Side-chain variation in a nanobody designed against a DUF3168 protein

The target is a DUF3168 domain-containing protein from Sphingomonadales: MRAEFIETKSRPLRPRRTVADRVRDALQHLAAYQSNLLGHTETPWASITFAGSRHELRLEFCGITACKAGEEFIAALPDHEFAIPGQLVADATISAVESCYTPEPRMVVTATLLLLEDA

The starting nanobody, numbered sequentially along its chain, is: QVQLVETGGGLVQPGGSLRLSCTASGFLVRHKFMNWVRQAPGKGLEWLSGIVGKDARTYYADSVKGRFTISRDNAKNTLYLQMNSLQPDDTAVYFCARLQVGEGGGPTYYWGQGTQVTVSS

Predicted complex (target, then binder):
């Protein structure tokens, strides 16, 4: 018994990833890992029929190479088919783009996702 | 300019069938969670069915499951609702609706003008 104290038998040894973690991973992958995450807001929502969450992520792309990935991210996001366990992505949109060119090219892209719980 | 136009409503006898169409412009139906809802006279909105994703995953309210079938034609950017075994209590205005992020931050529906379906004995 004490030799088997490692953990409870059925419990994972590492924390489970949250929906927010999976959204972050999916967007960083779509951004070709060229962005820095500046912020991630998760807000619950419900309608008469559905419940879920709204996610707003701010992604920073610094430099010429990263800004190219940012442009590709903007173009791809609305058509991207997400695979997030237990969730459907009902809408994905670019809600803001902020650009700066000095001292180097930089953009901050705000993406907003509307997720539904896929019971 | 985003627009949804429903067609195919009309008068039908009990037990009959209709197919509703919804043509979208200004966006692609394959990118959105598209839905059919209805409103009977003096009643609130009732959600009926939805379709989402590349694989066209479908959802139905229990009240219409087995009688109604949602589908879409991505090449025509058109959503359909096949309605079978219609009964008088199916009488309503039928709307196609896109679920989206609203400007106030929460979810909202965008829908068209609707099409009237009347089931009369």
């Amino acid at each position: 018994m004490r030799a088997e104290f490692i953990e409870t038998k059925s419990r994972p040894l590492r924390p489970r990833r949250t929906v927010a973690d999976r959204v972050r991973d999916a967007l960083q992958h779509l951004a070709a890992y060229q962005s820095n995450l500046l912020g991630h807001t998760e807000t619950p929502w419900a309608s008469i029929t559905f419940a879920g969450s709204r996610h707003e992520l701010r992604l920073e792309f610094c430099g010429i190479t990263a800004c190219k990935a940012g442009e590709e991210f903007i173009a791809a996001l609305p058509d991207h088919e997400f695979a997030i366990p237990g969730q459907l992505v009902a809408d994905a949109t670019i809600s803001a783009v902020e650009s700066c060119y000095t001292p180097e090219p930089r953009m901050v892209v705000t993406a907003t996702l509307l997720l539904l719980e896929d019971a | 300019q985003v627009q949804l136009v429903e067609t195919g409503g009309g008068l039908v006898q009990p037990g009959g069938s209709l197919r509703l169409s919804c043509t979208a412009s200004g966006f692609l139906v394959r990118h959105k969670f598209m839905n059919w809802v209805r409103q009977a006279p003096g009643k609130g909105l009732e959600w009926l069915s939805g379709i989402v994703g590349k694989d066209a995953r479908t959802y139905y309210a229990d009240s219409v499951k087995g009688r109604f079938t949602i589908s879409r034609d991505n090449a025509k950017n058109t959503l359909y609702l096949q309605m079978n075994s219609l009964q008088p209590d199916d009488t309503a205005v039928y709307f196609c609706a896109r679920l989206q992020v609203g400007e106030g931050g929460g979810p909202t529906y965008y829908w068209g003008q609707g099409t009237q379906v009347t089931v009369s004995s």

All structures and binding effects here are a computational model's plausible estimates, not measurements.

The first candidate carries p.Tyr109Arg in CDR3, a swap predicted to harm binding. Binder Tyr109 only grazes target Phe50, yet with arginine the complex cannot be modelled reliably. So faint a contact does not explain the loss, and the starting design remains the current lead.

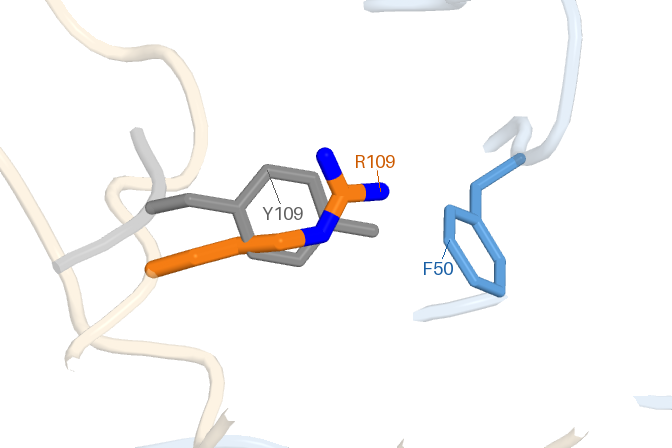
The p.Tyr109Arg swap beside target Phe50, with the old side chain gray, the new one orange and the target blue. Dashes in these pictures mark polar contacts in a single prediction; a bond that most other predictions lack is treated as absent in the text.

With p.His31Thr in CDR1, predicted recognition of the target is far better. Threonine gives up histidine's hydrogen bond to target Asp79 but still rests against that residue. Meanwhile, binder Leu28 reaches target Asp79, binder Lys32 hydrogen-bonds to the backbone of target Pro78, and binder Val52 meets target Leu116. The smaller side chain probably lets the loop settle closer. This candidate becomes the current lead.

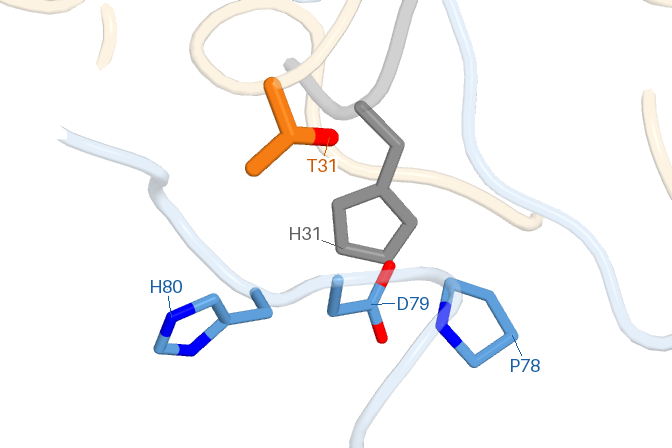
The p.His31Thr swap with target Pro78, Asp79 and His80.

The p.Lys54Asp candidate, altered in CDR2, is dropped for weaker predicted binding. Lysine lies against target Glu81, whereas aspartate finds no lasting partner, plausibly because the like charges repel.

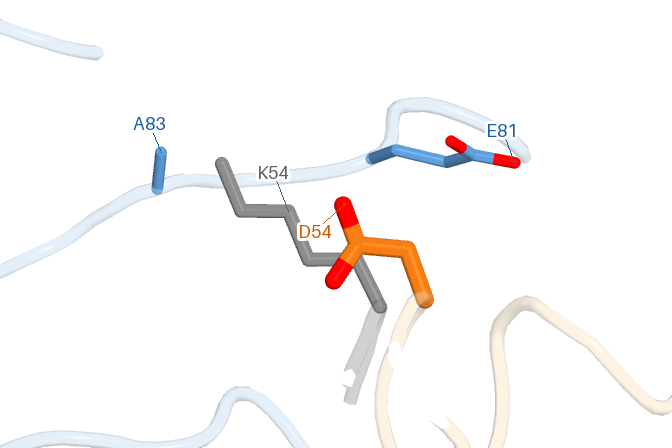
The p.Lys54Asp swap with target Glu81 and Ala83.

For predicted binding, p.Gly105Lys in CDR3 is inconsequential. Glycine's backbone hydrogen bond to target Arg54 disappears and lysine forms nothing stable in its place, suggesting that the bond is dispensable. The current lead stands.

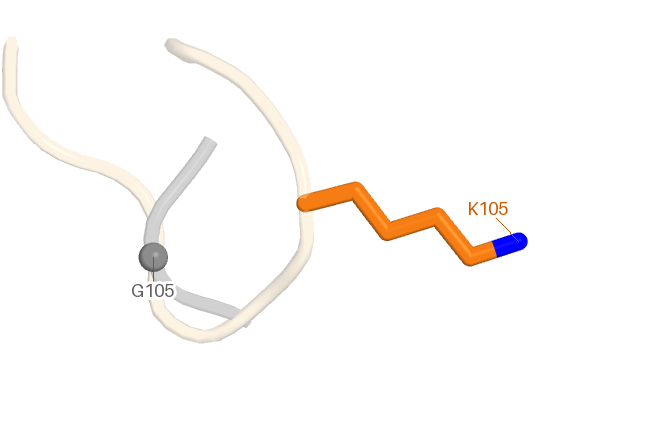
The p.Gly105Lys swap, with the old binder laid onto the new pose and no target residue near enough to draw.

In the candidate combining p.Val101Ile and p.Tyr109Ala, modelled recognition is far poorer. Binder Val101 nestles among target Asp91, Thr93, Thr112 and Leu114, with a backbone hydrogen bond to Asp91, while binder Tyr109 has no consistent contact. No dependable pose emerges for the pair. Isoleucine may crowd the valine's site, but neither swap can be blamed alone.

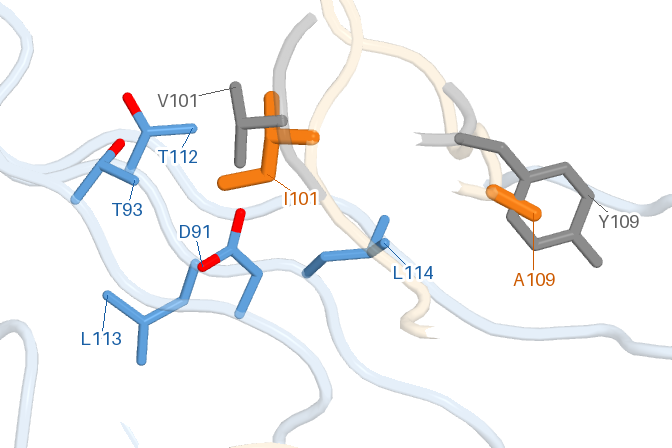
The p.Val101Ile and p.Tyr109Ala swaps with target Asp91, Thr93, Thr112, Leu113 and Leu114.

Pairing p.Tyr59Phe with p.Gly105Trp brings no predicted gain or loss, and neither is retained. In CDR2, phenylalanine keeps tyrosine's contact with target Phe50 and adds target Leu88, although binder Val52 leaves target Leu116. Tryptophan merely brushes target Arg54, where glycine made a hydrogen bond. The tyrosine hydroxyl appears unnecessary here.

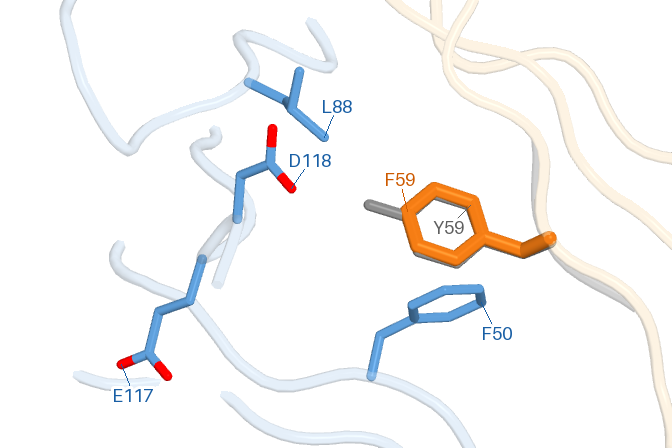
The p.Tyr59Phe swap with target Phe50, Leu88, Glu117 and Asp118.

For binding, p.Val101Met is predicted to be very harmful. Methionine keeps valine's contacts and adds target Leu113, and binder Tyr59 gains a hydrogen bond to target Asp118. However, the backbone hydrogen bond between binder Phe33 and target Ala90 breaks, as do the salt bridge from binder Arg98 to target Asp91 and the contact of binder Val52 with target Leu116. The longer side chain seems to fit only at the expense of the surrounding interface.

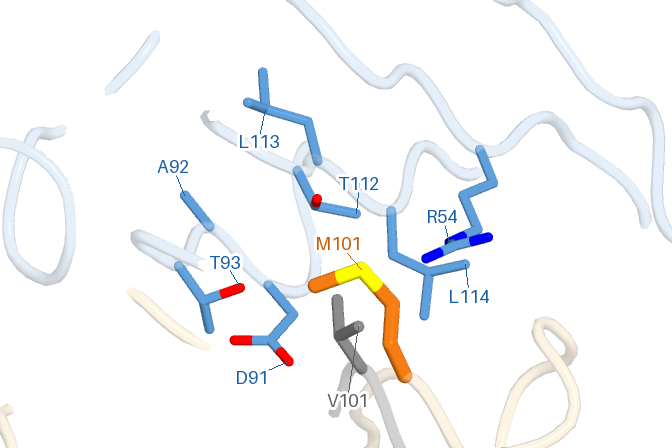
The p.Val101Met swap among target residues including Asp91, Thr93, Thr112, Leu113 and Leu114.

With p.Tyr59Ile and p.Gln100His, computed recognition is poorer. Isoleucine loses tyrosine's packing against target Phe50, and binder Val52 parts from target Leu116. Histidine, like glutamine, only skims target Asp91 and Leu114. The missing aromatic contact is the likelier cause, though it is not tested alone.

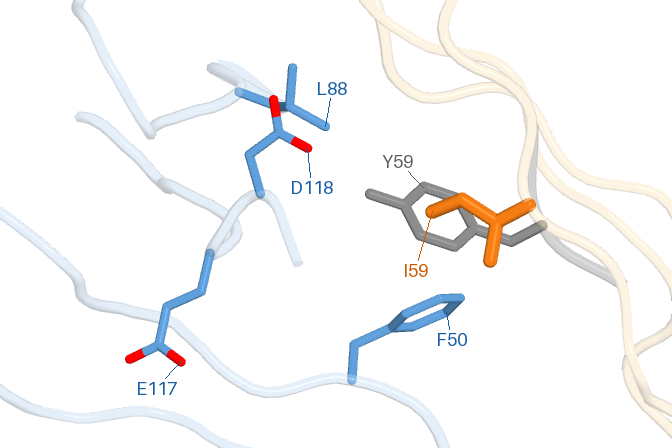
The p.Tyr59Ile swap with target Phe50, Leu88, Glu117 and Asp118.

The p.Gly105Asp candidate is predicted to bind about as well as the current lead, which stays. Aspartate trades the backbone hydrogen bond for glancing contact with target Trp45 and Arg54, forming no salt bridge. Neither charge seems to matter much at this position.

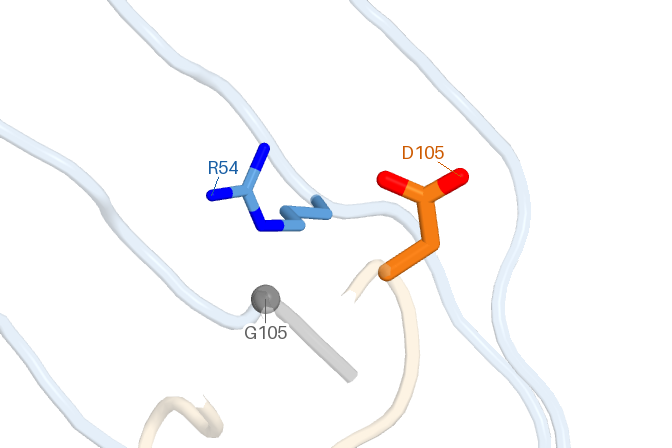
The p.Gly105Asp swap near target Arg54, with the old binder laid onto the new pose.

The p.Thr31Lys swap does great harm to predicted binding. Lysine still touches target Asp79, but the binder shifts: its Leu28 leaves Asp79, its Phe33 loses the backbone bond to target Ala90, and its Val52 leaves target Leu116. A hydrogen bond gained between binder Tyr59 and target Asp118 does not compensate. Compactness apparently matters more here than complementary charge.

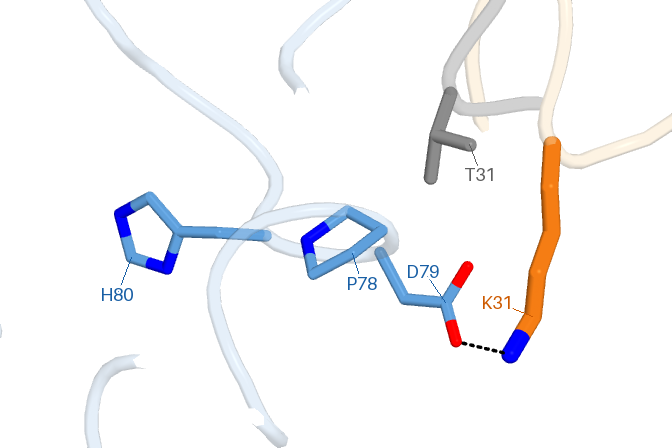
The p.Thr31Lys swap with target Pro78, Asp79 and His80.

In the p.Phe33Leu candidate, altered in CDR1, predicted recognition is better. Leucine preserves the packing against target Phe50 and Ala90 and the backbone bond to Ala90, while binder Lys32 now also leans on target Asp91. Binder residues 33 and 52 lose touch with target Leu116, and binder Pro107 with target Leu114. A smaller hydrophobic group may seat CDR1 more comfortably despite these losses. This becomes the current lead.

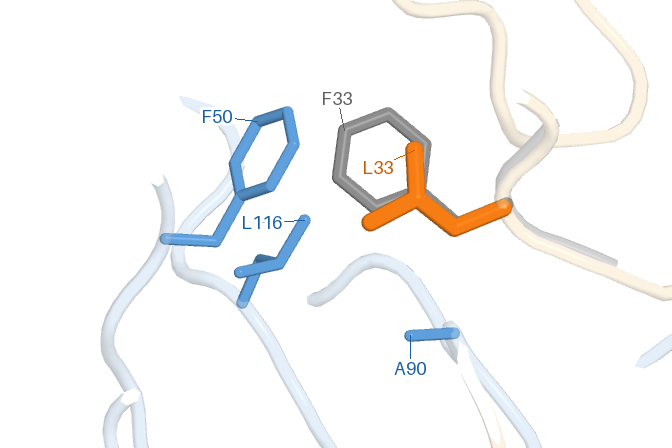
The p.Phe33Leu swap with target Phe50, Ala90 and Leu116.

The candidate with p.Arg57Tyr and p.Leu99His is discarded, as it is expected to bind far worse. Tyrosine stays against target Leu88 but replaces the salt bridge to target Asp118 with packing and a hydrogen bond. Histidine abandons leucine's partner, target Trp45, to touch target Phe50 and hydrogen-bond to target Ser47. A polar ring may suit this aromatic patch poorly, although the swaps cannot be separated.

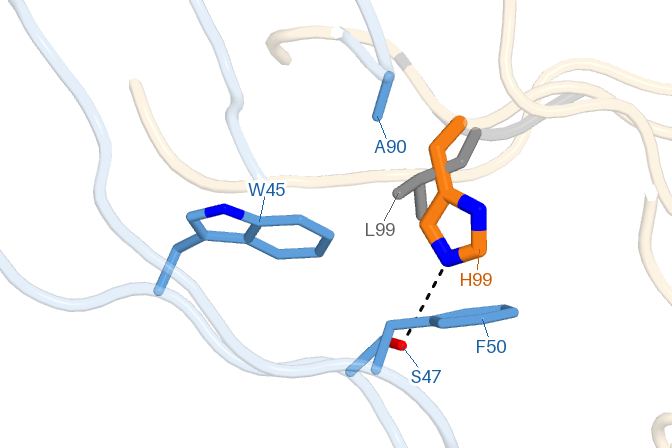
The p.Leu99His swap with target Trp45, Ser47, Phe50 and Ala90.

Together, p.Lys32Trp and p.Leu33Trp are severely detrimental to modelled binding, and the binder's placement becomes uncertain. Tryptophan cannot reproduce lysine's salt bridge to target Asp91, and adjacent bulky rings may overfill the region where leucine meets target Phe50 and Ala90.

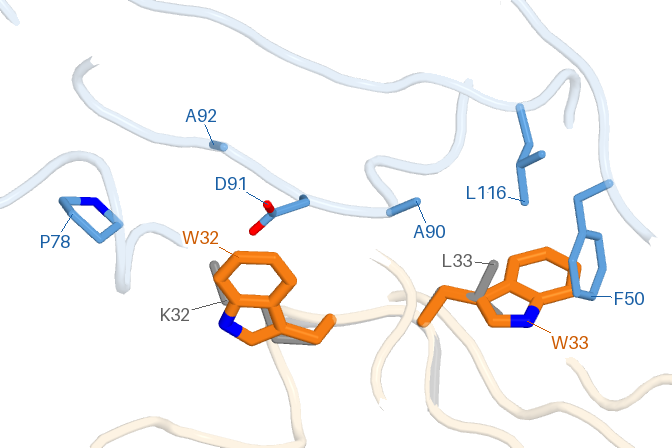
The p.Lys32Trp and p.Leu33Trp swaps laid onto the earlier pose, with target Phe50, Pro78, Ala90, Asp91, Ala92 and Leu116.

With p.Arg57Thr in CDR2, predicted recognition is intact, and the current lead is unchanged. Threonine keeps the contact with target Leu88 without bridging to target Asp118. That salt bridge therefore seems to add little, which points toward histidine as the problem in the earlier p.Arg57Tyr and p.Leu99His pair.

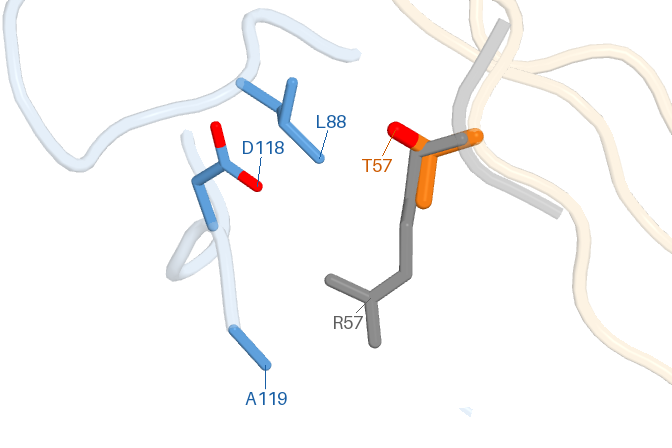
The p.Arg57Thr swap with target Leu88, Asp118 and Ala119.

The candidate carrying p.Arg30Met and p.Leu33Ile is rejected for much weaker predicted binding. Methionine cannot keep arginine's salt bridge to target Glu81, and isoleucine, branching nearer the main chain than leucine, may disturb the backbone bond to target Ala90. With no trustworthy pose, both explanations remain tentative.

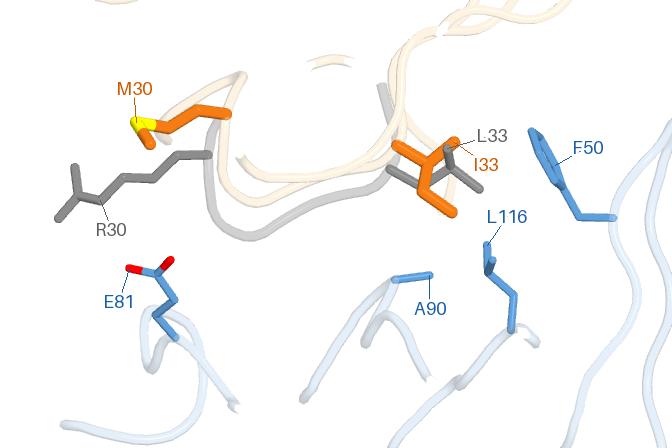
The p.Arg30Met and p.Leu33Ile swaps with target Phe50, Glu81, Ala90 and Leu116.

For computed binding, p.Leu33Ile with p.Tyr109Ile is very damaging. Binder Ile33 touches target Leu88, Ala90 and Leu116 but loses target Phe50 and the backbone bond to Ala90. Binder Ile109 lacks tyrosine's light contact with target Ser47, Thr49 and Phe50. Elsewhere CDR3 gains packing, while binder Lys32, Arg57 and Tyr59 lose some. Both Ile33 candidates fare badly, which implicates its branching without isolating it.

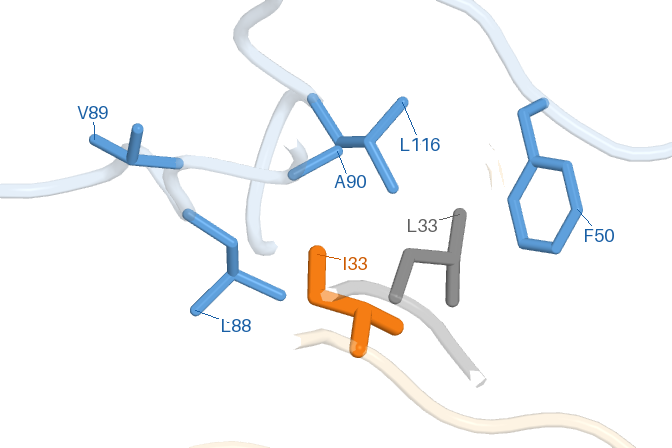
The p.Leu33Ile swap with target Phe50, Leu88, Val89, Ala90 and Leu116.

In the p.Thr31Val candidate, modelled recognition is essentially unchanged, so threonine stays. The similarly shaped valine remains against target Asp79 and also reaches target Glu81, suggesting that size matters more than the hydroxyl.

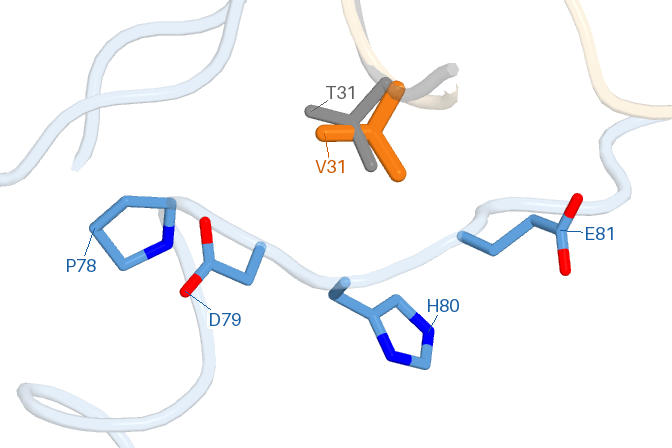
The p.Thr31Val swap with target Pro78, Asp79, His80 and Glu81.

The candidate combining p.Lys54Pro and p.Gly104Asp is kept as the current lead, with better predicted binding. Proline sits against target Glu81, which lysine by now only grazes, and may also stiffen CDR2. Binder position 104 has no persistent target contact before or after. The contacts thus point to proline, but an indirect contribution from aspartate remains possible.

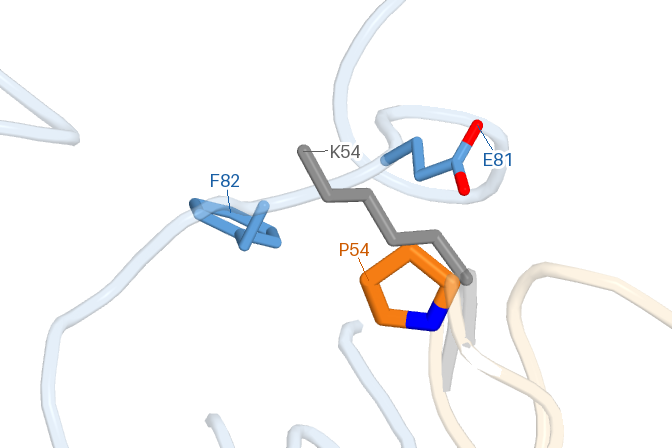
The p.Lys54Pro swap with target Glu81 and Phe82.

For predicted binding, p.Lys32Trp with p.Leu99Val is strongly harmful, leaving no reliable pose. Binder Lys32 bridges to target Asp91 and hydrogen-bonds to the backbones of target Pro78 and Ala92, a network that tryptophan is unlikely to replace. Valine may also be too short to reach target Trp45 as leucine does. Either swap could be responsible.

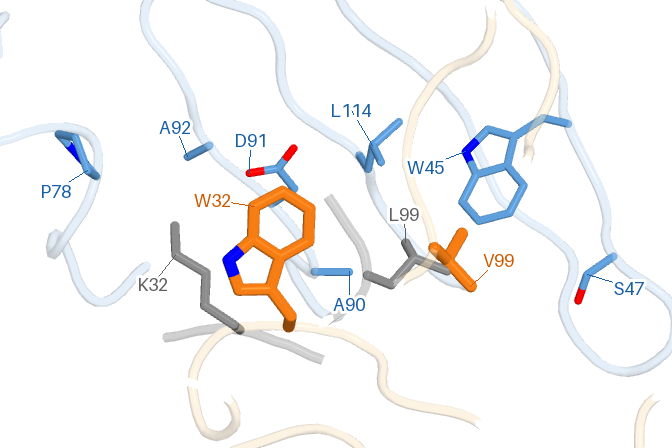
The p.Lys32Trp and p.Leu99Val swaps with target residues including Trp45, Pro78, Asp91 and Ala92.

The best design overall carries p.His31Thr, p.Phe33Leu, p.Lys54Pro and p.Gly104Asp. Its interface is modelled with confidence, and it is predicted to bind far better than the start. Its sequence is: QVQLVETGGGLVQPGGSLRLSCTASGFLVRTKLMNWVRQAPGKGLEWLSGIVGPDARTYYADSVKGRFTISRDNAKNTLYLQMNSLQPDDTAVYFCARLQVGEDGGPTYYWGQGTQVTVSS

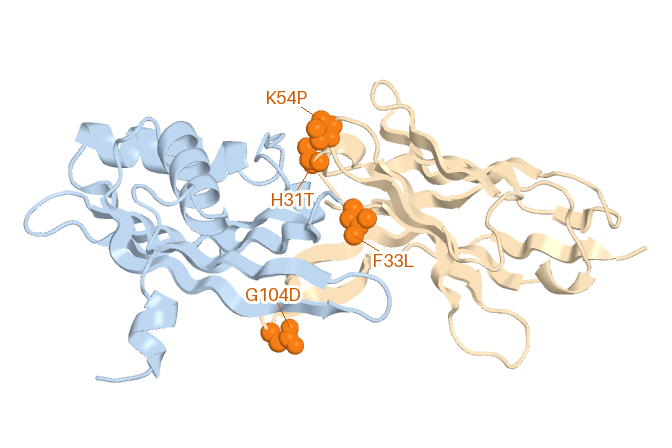
The whole final complex, with the target pale blue, the binder pale orange and side chains that differ from the start as orange spheres.

Against this target, the predictions favor a close-fitting CDR1: compact threonine or valine at binder position 31 beside target Asp79, lysine at 32 for target Asp91 and nearby backbone, and leucine at 33 against target Phe50, with its backbone bonded to target Ala90. In CDR3 they favor valine at 101 on the strands bearing target Asp91 and Leu114, and probably leucine at 99 against target Trp45. In CDR2, an aromatic residue at 59 for target Phe50 and proline at 54 for target Glu81 look preferable, though both inferences rest on paired swaps. Binder Arg30 and Arg98 supply salt bridges whose individual value is untested, while binder position 105 accepts varied side chains and 57 tolerates threonine.

The predictions disfavor long or bulky residues at binder positions 31 and 101, aspartate at 54 and arginine at 109, and, less certainly, tryptophan at 32 and isoleucine at 33. Added contacts appear to be a poor trade when they cost the backbone bond to target Ala90.